Side-chain changes in a minibinder against an AlpA family phage regulatory protein

The target was a bacterial AlpA family phage regulatory protein.

Target sequence: MDKIQLSDKAEKEMSEAIKVMAVSAFTEKSQNLIPLDYVAALVGCQYQHTANFIVKQPSFPKGVRLKEKSHPRWIAGEVIRWCRINAKRIK

Starting binder sequence: SEEDEKRVLSLVKQALNMLDLFAAGKISAEEQVDALKEIRDEMAEISPRLGREMAKLIKNVKARYLQ

The two are predicted to dock like this:
Amino acid sequence: MDKIQLSDKAEKEMSEAIKVMAVSAFTEKSQNLIPLDYVAALVGCQYQHTANFIVKQPSFPKGVRLKEKSHPRWIAGEVIRWCRINAKRIK
Amino acid sequence: SEEDEKRVLSLVKQALNMLDLFAAGKISAEEQVDALKEIRDEMAEISPRLGREMAKLIKNVKARYLQ
């Protein structure tokens, strides 16, 4: 009898696809507080690059913490607006 | 297993199709949510983790379009 099981790689790939679909529902007007992995999906960068570089830029919207020592959250619409304003088209 | 991976890929494609139909104005927000819930339930039978990710997608869609 076969186990119902996905490889770790396949499960991670499908989870990332679902996250991309989830963030596609946000607009510049969205007030949802989103965690860093959703921010990474919105900006189209790897999680660690987003954590170490993108969110630390002076122009990037400030994150909020709902409680002391909680993981930061960002307002989805502000992230989307930041992307629009700060993206540069490739010539 | 390979069969499980193919079935999950099919479910992801179905979810994407529902998002596209809604964006094109071909289904209502409620129809989109109902379809996504069925996909969530099927996906959760294969992977509870992916079912939970689908639930987050559904929550976002409901919050955006249904209040």
């Amino acid at each position: 009898m076969d186990k119902i099981q996905l490889s770790d790689k396949a499960e991670k790939e499908m989870s990332e696809a679902i996250k991309v679909m989830a963030v596609s529902a946000f607009t510049e007007k969205s007030q949802n507080l989103i965690p860093l992995d959703y921010v990474a999906a919105l900006v189209g960068c790897q999680y660690q690059h987003t954590a170490n570089f993108i969110v630390k830029q002076p122009s990037f919207p400030k994150g909020v913490r709902l409680k002391e020592k909680s993981h930061p959250r960002w307002i989805a619409g502000e992230v989307i607006r930041w992307c629009r304003i700060n993206a540069k088209r490739i010539k | 297993s390979e069969e499980d991976e193919k079935r999950v890929l099919s479910l992801v494609k179905q979810a994407l199709n529902m998002l596209d139909l809604f964006a094109a104005g071909k289904i209502s927000a409620e129809e989109q949510v109902d379809a996504l819930k069925e996909i969530r339930d099927e996906m959760a039978e294969i992977s509870p983790r992916l079912g939970r990710e689908m639930a987050k997608l559904i929550k976002n869609v409901k919050a955006r379009y249904l209040q």

Every structure and outcome here came from a model's prediction and appraisal of the interface, not from measurement.

The first step was E5P, in the binder's first helix. The starting design, the initial incumbent, had no reliable placement on the target, so Glu5 had no assignable partners. The variant ranked worse and was likewise unplaced. Proline lacks the backbone NH used in helical hydrogen bonding, and may have unsettled the start of the helix.

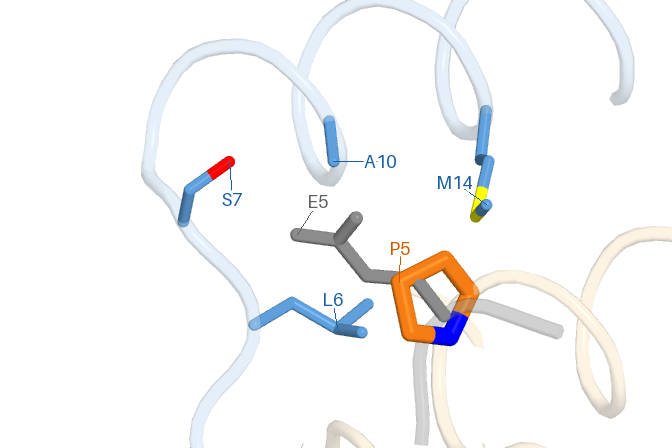
E5P near target Leu6, Ser7, Ala10 and Met14, with the old side chain gray, the new one orange and target residues blue. The close-ups each come from a single predicted structure, whose polar contacts are dashed; the text counts only contacts that most of the models share.

A15P put proline farther along the same helix, replacing an alanine whose contacts were equally uncertain. The calculation disfavored it, and no dependable binding mode emerged. Alanine suits a helix well, whereas a proline in mid-helix would probably bend or break it.

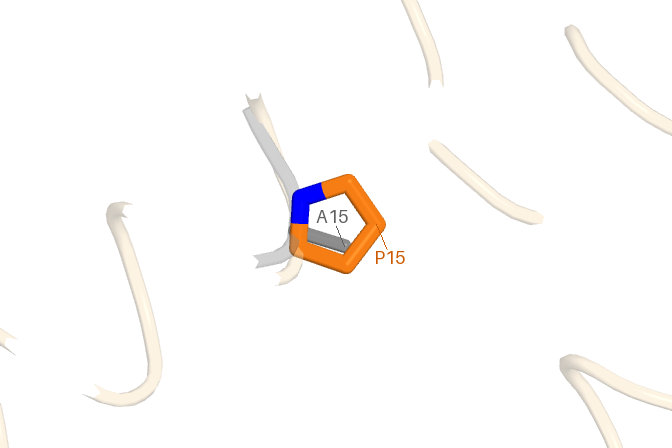
A15P, with the old binder laid onto the new pose and no target residue near enough to draw.

L57R introduced a positive charge into the third helix, where Leu57 had no established target partner. This design scored below the incumbent. Its position also remained uncertain, so the contacts offered no explanation.

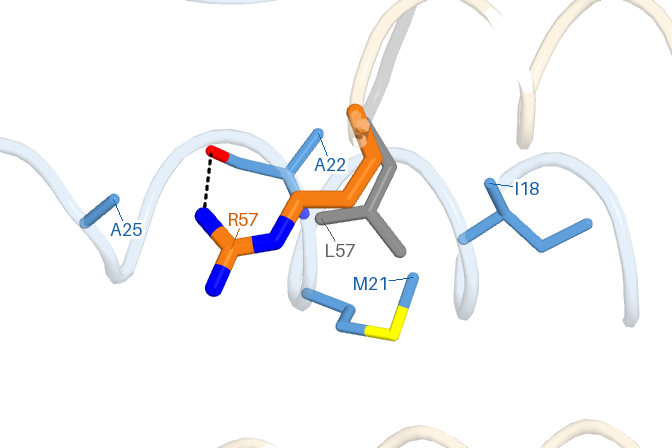
L57R with target Ile18, Met21, Ala22 and Ala25.

The next step combined E5K in the first helix with L50S and L57F in the third. None of the old residues had contacts that could be trusted. Predicted affinity fell, and the complex stayed ill defined. A charge reversal, the loss of a nonpolar side chain and the addition of a ring came together, and none could be blamed alone.

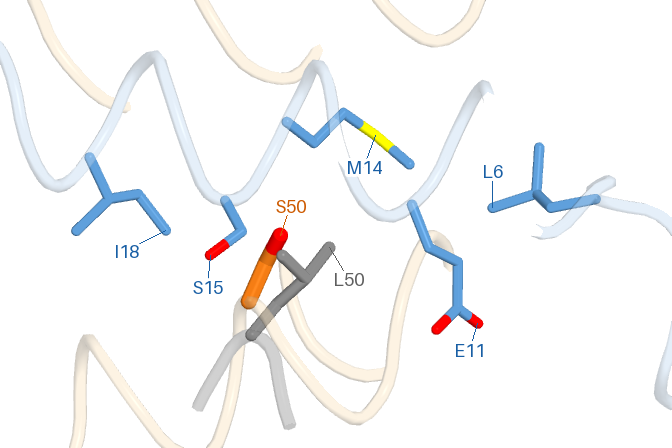
L50S with target Leu6, Glu11, Met14, Ser15 and Ile18.

L57I exchanged the binder's Leu57, still without known partners, for its isomer. The result was expected to be a weaker binder, again with no settled orientation. Isoleucine branches next to the backbone and fits helices less readily than leucine, which may have contributed.

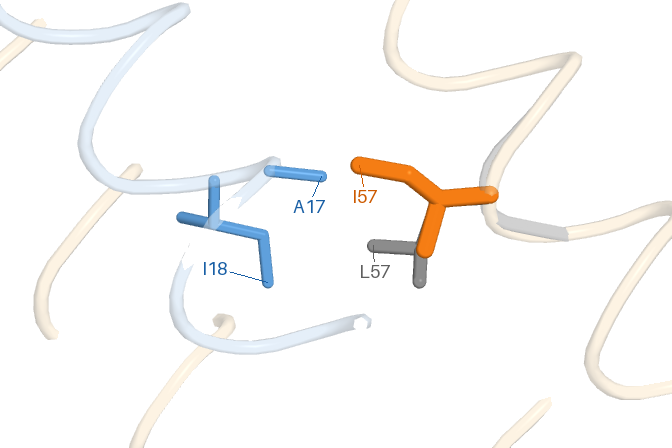
L57I beside target Ala17 and Ile18, with the old binder laid onto the new pose.

M54L replaced a third-helix methionine whose relation to the target was undetermined. It ranked worse and left the docking unresolved. Leucine is shorter and less pliable than methionine, but there were no dependable contacts to show whether that mattered.

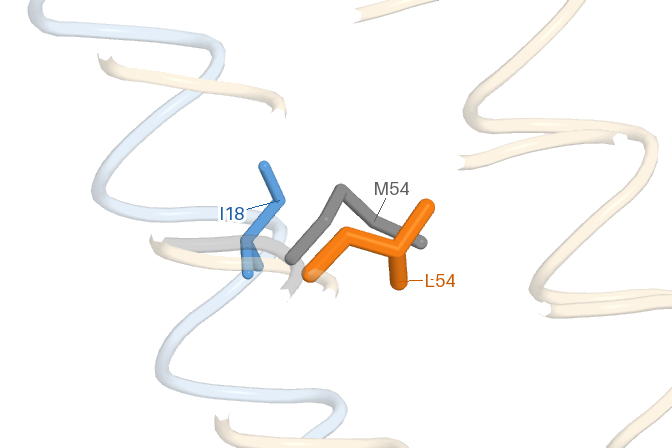
M54L beside target Ile18.

V8I slightly enlarged Val8 in the first helix, another residue with no assignable neighbors on the target. The variant scored below the starting design. It too could not be placed with confidence, and the loss went unexplained.

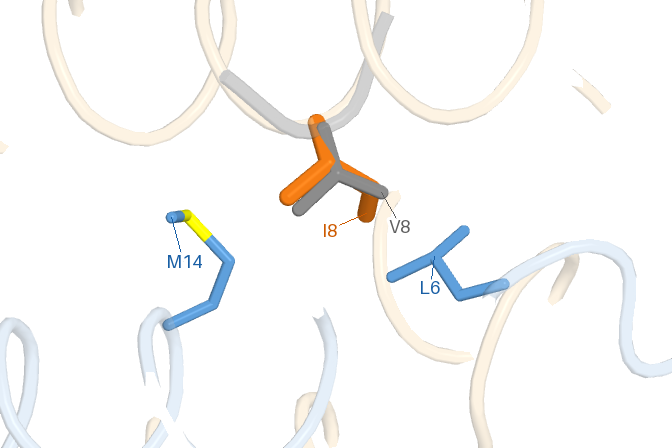
V8I with target Leu6 and Met14.

L16Q put a polar amide in the first helix in place of Leu16, which had no defined target contact. The design ranked far better and became the incumbent. The binder now adopted a credible pose, with Gln16 lying against target Met21. Glutamine can pack through its methylene groups while leaving its tip in water, which may have suited the edge of a nonpolar patch, although this contact alone hardly explained so large a gain.

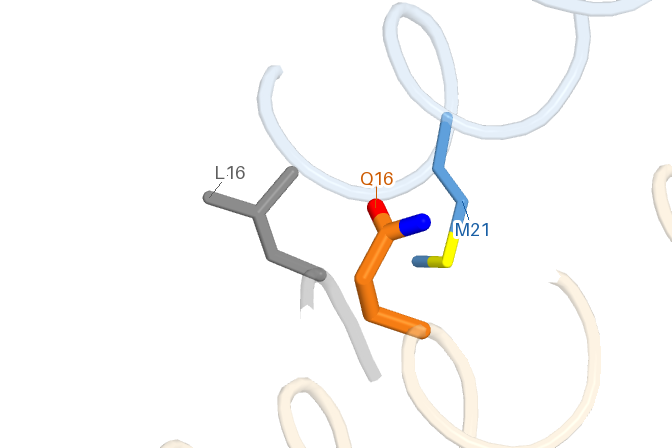
L16Q beside target Met21.

One helical turn away, L19H altered a binder leucine that also rested on target Met21. Predicted affinity fell sharply, and the defined pose was lost. The methionine's largely nonpolar side chain probably paired better with leucine than with a flat, polar imidazole.

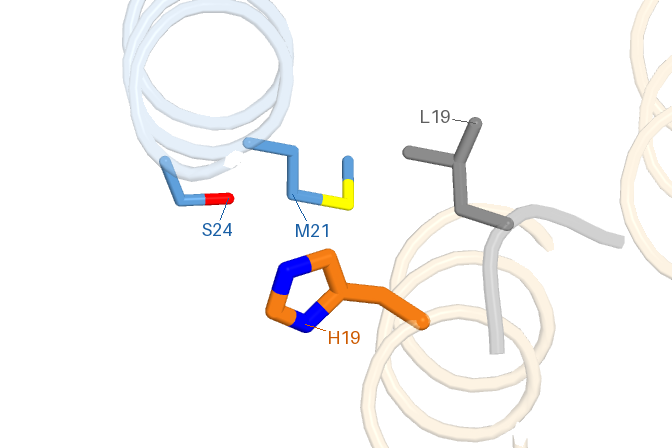
L19H with target Met21 and Ser24.

E53K reversed a charge in the third helix. Glu53 lay against target Ile18 and Lys19, close to the similarly charged target Asp37. The change was strongly disfavored by the calculation, and the binder could no longer be placed reliably. Although lysine might have complemented Asp37, it would also have brought positive charge beside Lys19, and that repulsion may have outweighed any benefit.

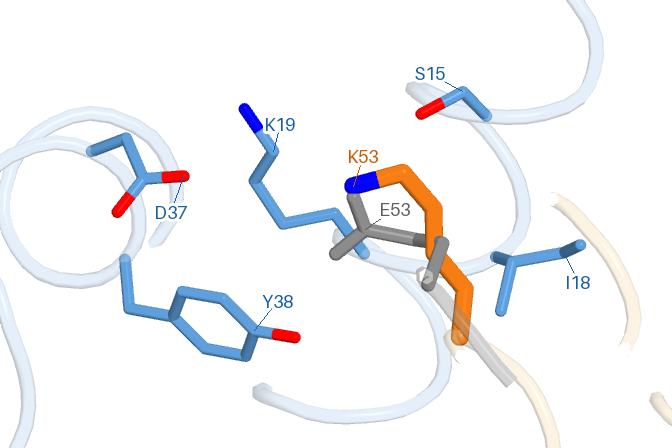
E53K with target Ser15, Ile18, Lys19, Asp37 and Tyr38.

L50Y enlarged Leu50, which sat early in the third helix against target Glu11, Met14 and Ser15. The variant scored far below the incumbent and had no convincing binding mode. A long, rigid phenol was probably too bulky for the space that leucine filled against the target helix.

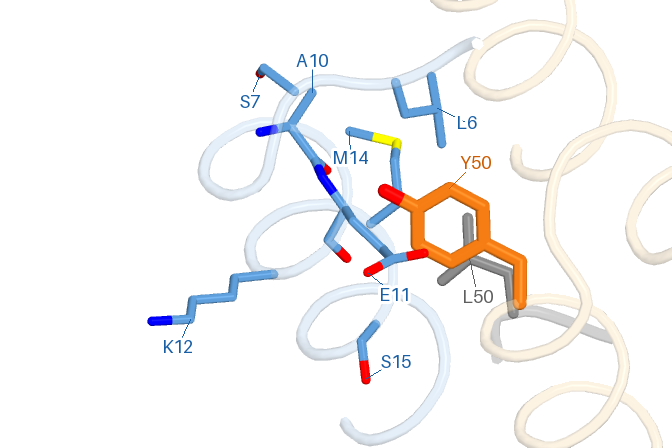
L50Y, with the variant laid onto the earlier design's pose, among target residues including Glu11, Met14 and Ser15.

In the second helix, I46Q replaced an isoleucine that touched Leu6 in a target loop. It ranked worse. Gln46 met target Ile4 instead, and other contacts shifted. Binder Glu5 gained a hydrogen bond to the backbone of target Ser7, and binder Arg64 left target Phe26 to pack against Ala25 and bond to its backbone. Binder Leu9 lost target Met14, and the salt bridge from binder Lys56 to target Asp37 disappeared. The new hydrogen bonds apparently did not repay the lost packing and charge pairing.

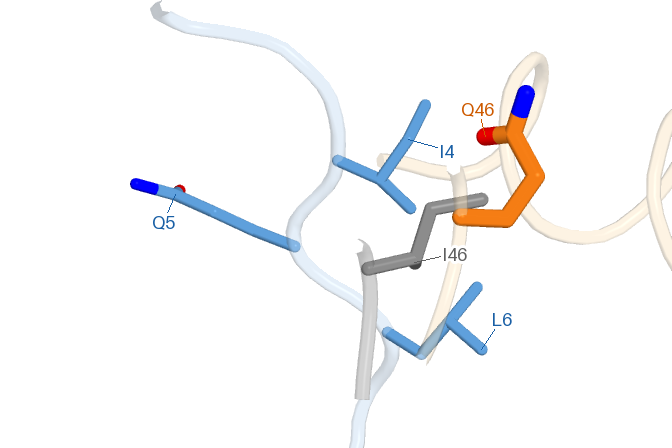
I46Q with target Ile4, Gln5 and Leu6.

L57M changed a leucine that, in the incumbent, contacted target Ile18, Met21 and Ala22. Predicted affinity rose, and the change was kept alongside L16Q. Met57 held on to Met21 and Ala22, though not Ile18, and made a backbone hydrogen bond to target Tyr38. Binder Arg64 exchanged its contact with target Asn32 for one with Ala25. A flexible, unbranched nonpolar chain may have let the helix settle more comfortably. Arginine, isoleucine and phenylalanine lacked that combination, but they had been tried before there was a defined pose.

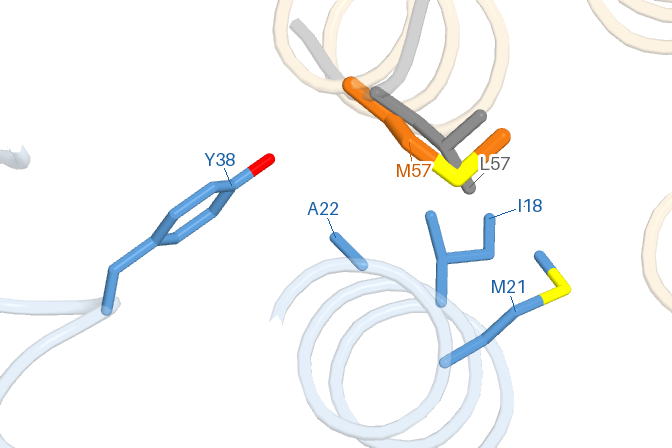
L57M with target Ile18, Met21, Ala22 and Tyr38.

The following step joined R40H in the second helix to N60I and A63D in the third. Arg40 had no persistent target contact, Asn60 made a backbone hydrogen bond to target Asn32 and leaned on Tyr38, and Ala63 only grazed Asn32. The calculation favored the set, and all three changes were carried forward. Ile60 packed against target Phe26, while His40 and Asp63 made no lasting contact. Binder Glu5 gained hydrogen bonds to the side chain and backbone of target Ser7, and binder Val12 reached target Met14. Binder Glu53 no longer lay near target Asp37, and binder Lys56 lost both Asp37 and Tyr38. Nonpolar packing on Phe26 and relief of charge repulsion were plausible contributors, but no single change could be credited.

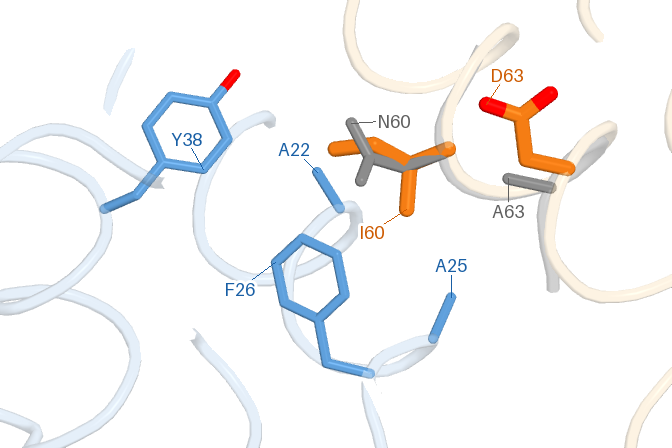
N60I and A63D with target Ala22, Ala25, Phe26 and Tyr38, the old binder laid onto the new pose.

L9F and L50P were then made together. Leu9 in the first helix rested on target Met14, and Leu50 in the third on Glu11, Met14 and Ser15. The pair was expected to give a much weaker binder. Phe9 only brushed Met14, and Pro50 kept Glu11 and Met14 but lost Ser15. Binder Val12 and Glu53 picked up target Ile18 and Ser15, respectively, while the main-chain hydrogen bond between binder Ser1 and target Gln5 vanished. Poorer packing around Met14 or helix strain from proline could have been responsible.

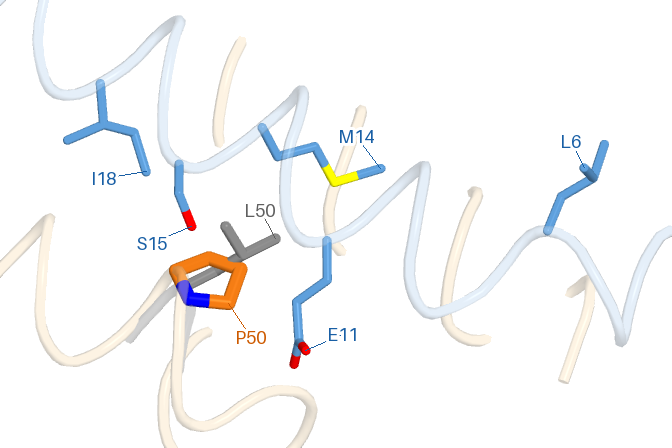
L50P with target Leu6, Glu11, Met14, Ser15 and Ile18.

I60M lengthened the third-helix side chain that lay against target Phe26. It ranked far worse. Met60 still touched Phe26 and also reached target Tyr38, so the contacts did not account for the fall. The compact shape of isoleucine may have mattered more than extra reach.

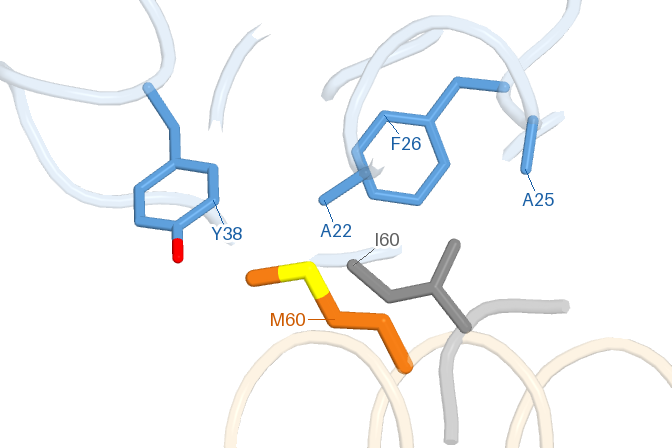
I60M with target Ala22, Ala25, Phe26 and Tyr38.

Q16L, M57L and I60N restored three starting residues at once. In the incumbent, Gln16 touched target Met21, Met57 by now covered Ile18 as well as Met21 and Ala22, and Ile60 met Phe26. Predicted affinity fell. Leu16 kept Met21, Leu57 lost Ile18, and Asn60 stayed on Phe26 while bonding to the backbone of target Ala22. Binder Arg64 gained target Thr27. Less nonpolar coverage by the third helix was a possible cause, though the changes were not separated. The pose survived, suggesting that Gln16 was not essential for docking in this background.

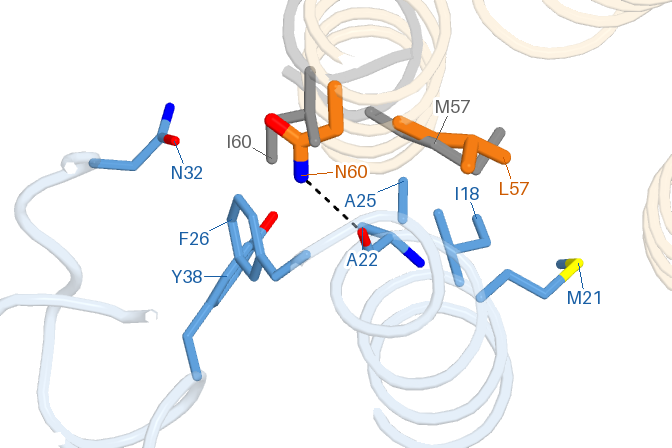
I60N and M57L among target residues including Ile18, Met21, Ala22 and Phe26.

E53H and K56N replaced opposite charges on adjacent turns of the third helix. Glu53 lay against target Ile18 and Lys19 and hydrogen-bonded to Tyr38, which Lys56 scarcely reached. The variant scored above the incumbent and succeeded it. His53 preserved the glutamate's contacts and added packing on target Ser15 and Tyr38, while Asn56 both bonded to and packed against Tyr38. Binder Val12 gained target Ile18, binder Ile60 gained target Ala22, and binder Asp63 formed a hydrogen bond to target Asn32. Largely neutral polar groups probably suited a tyrosine with both Lys19 and Asp37 nearby, a reading consistent with the E53K result, although the gain belonged to the pair.

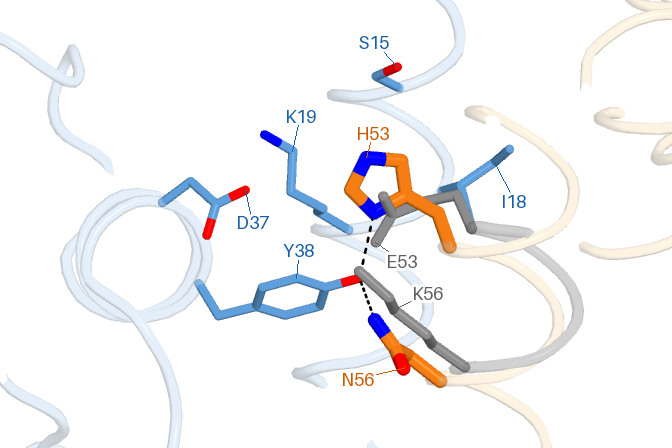
E53H and K56N with target Ser15, Ile18, Lys19, Asp37 and Tyr38.

This design, carrying L16Q, R40H, E53H, K56N, L57M, N60I and A63D, was the best overall. It ranked far better than the start, and its interface was predicted with confidence.

Final binder sequence: SEEDEKRVLSLVKQAQNMLDLFAAGKISAEEQVDALKEIHDEMAEISPRLGRHMANMIKIVKDRYLQ

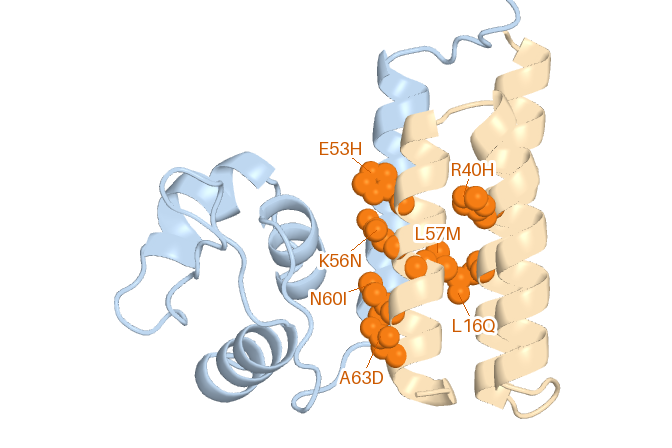
The whole final complex, with the target pale blue, the binder pale orange and side chains that differ from the start as orange spheres.

The predictions favored a binder that covered the nonpolar helical face formed by target Met14, Ile18, Met21 and Ala22, together with the flanking loop residues Leu6 and Phe26. Binder Val8, Leu9, Val12, Ala15 and Leu19 supplied this cover from the first helix, Met43 and Ile46 from the second, and Leu50, Met54, Met57 and Ile60 from the third. Shape appeared to count as much as hydrophobicity: leucine was preferred at binder positions 19 and 50, isoleucine at 46 and 60, and methionine at 57. Glutamine was favored at 16, beside target Met21.

Around that core, the calculation favored polar partners, notably the binder pair His53 and Asn56 at target Tyr38. Modelled hydrogen bonds also ran from binder Ser1, Glu5 and Ser47 to target Gln5, Ser7 and Glu11 at one end, and from binder Asp63 and Arg64 to target Asn32 and Ala25 at the other. The predictions argued against proline in the binder's helices, polar replacements at 19 and 46, a bulky ring at 50, lysine at 53 and methionine at 60.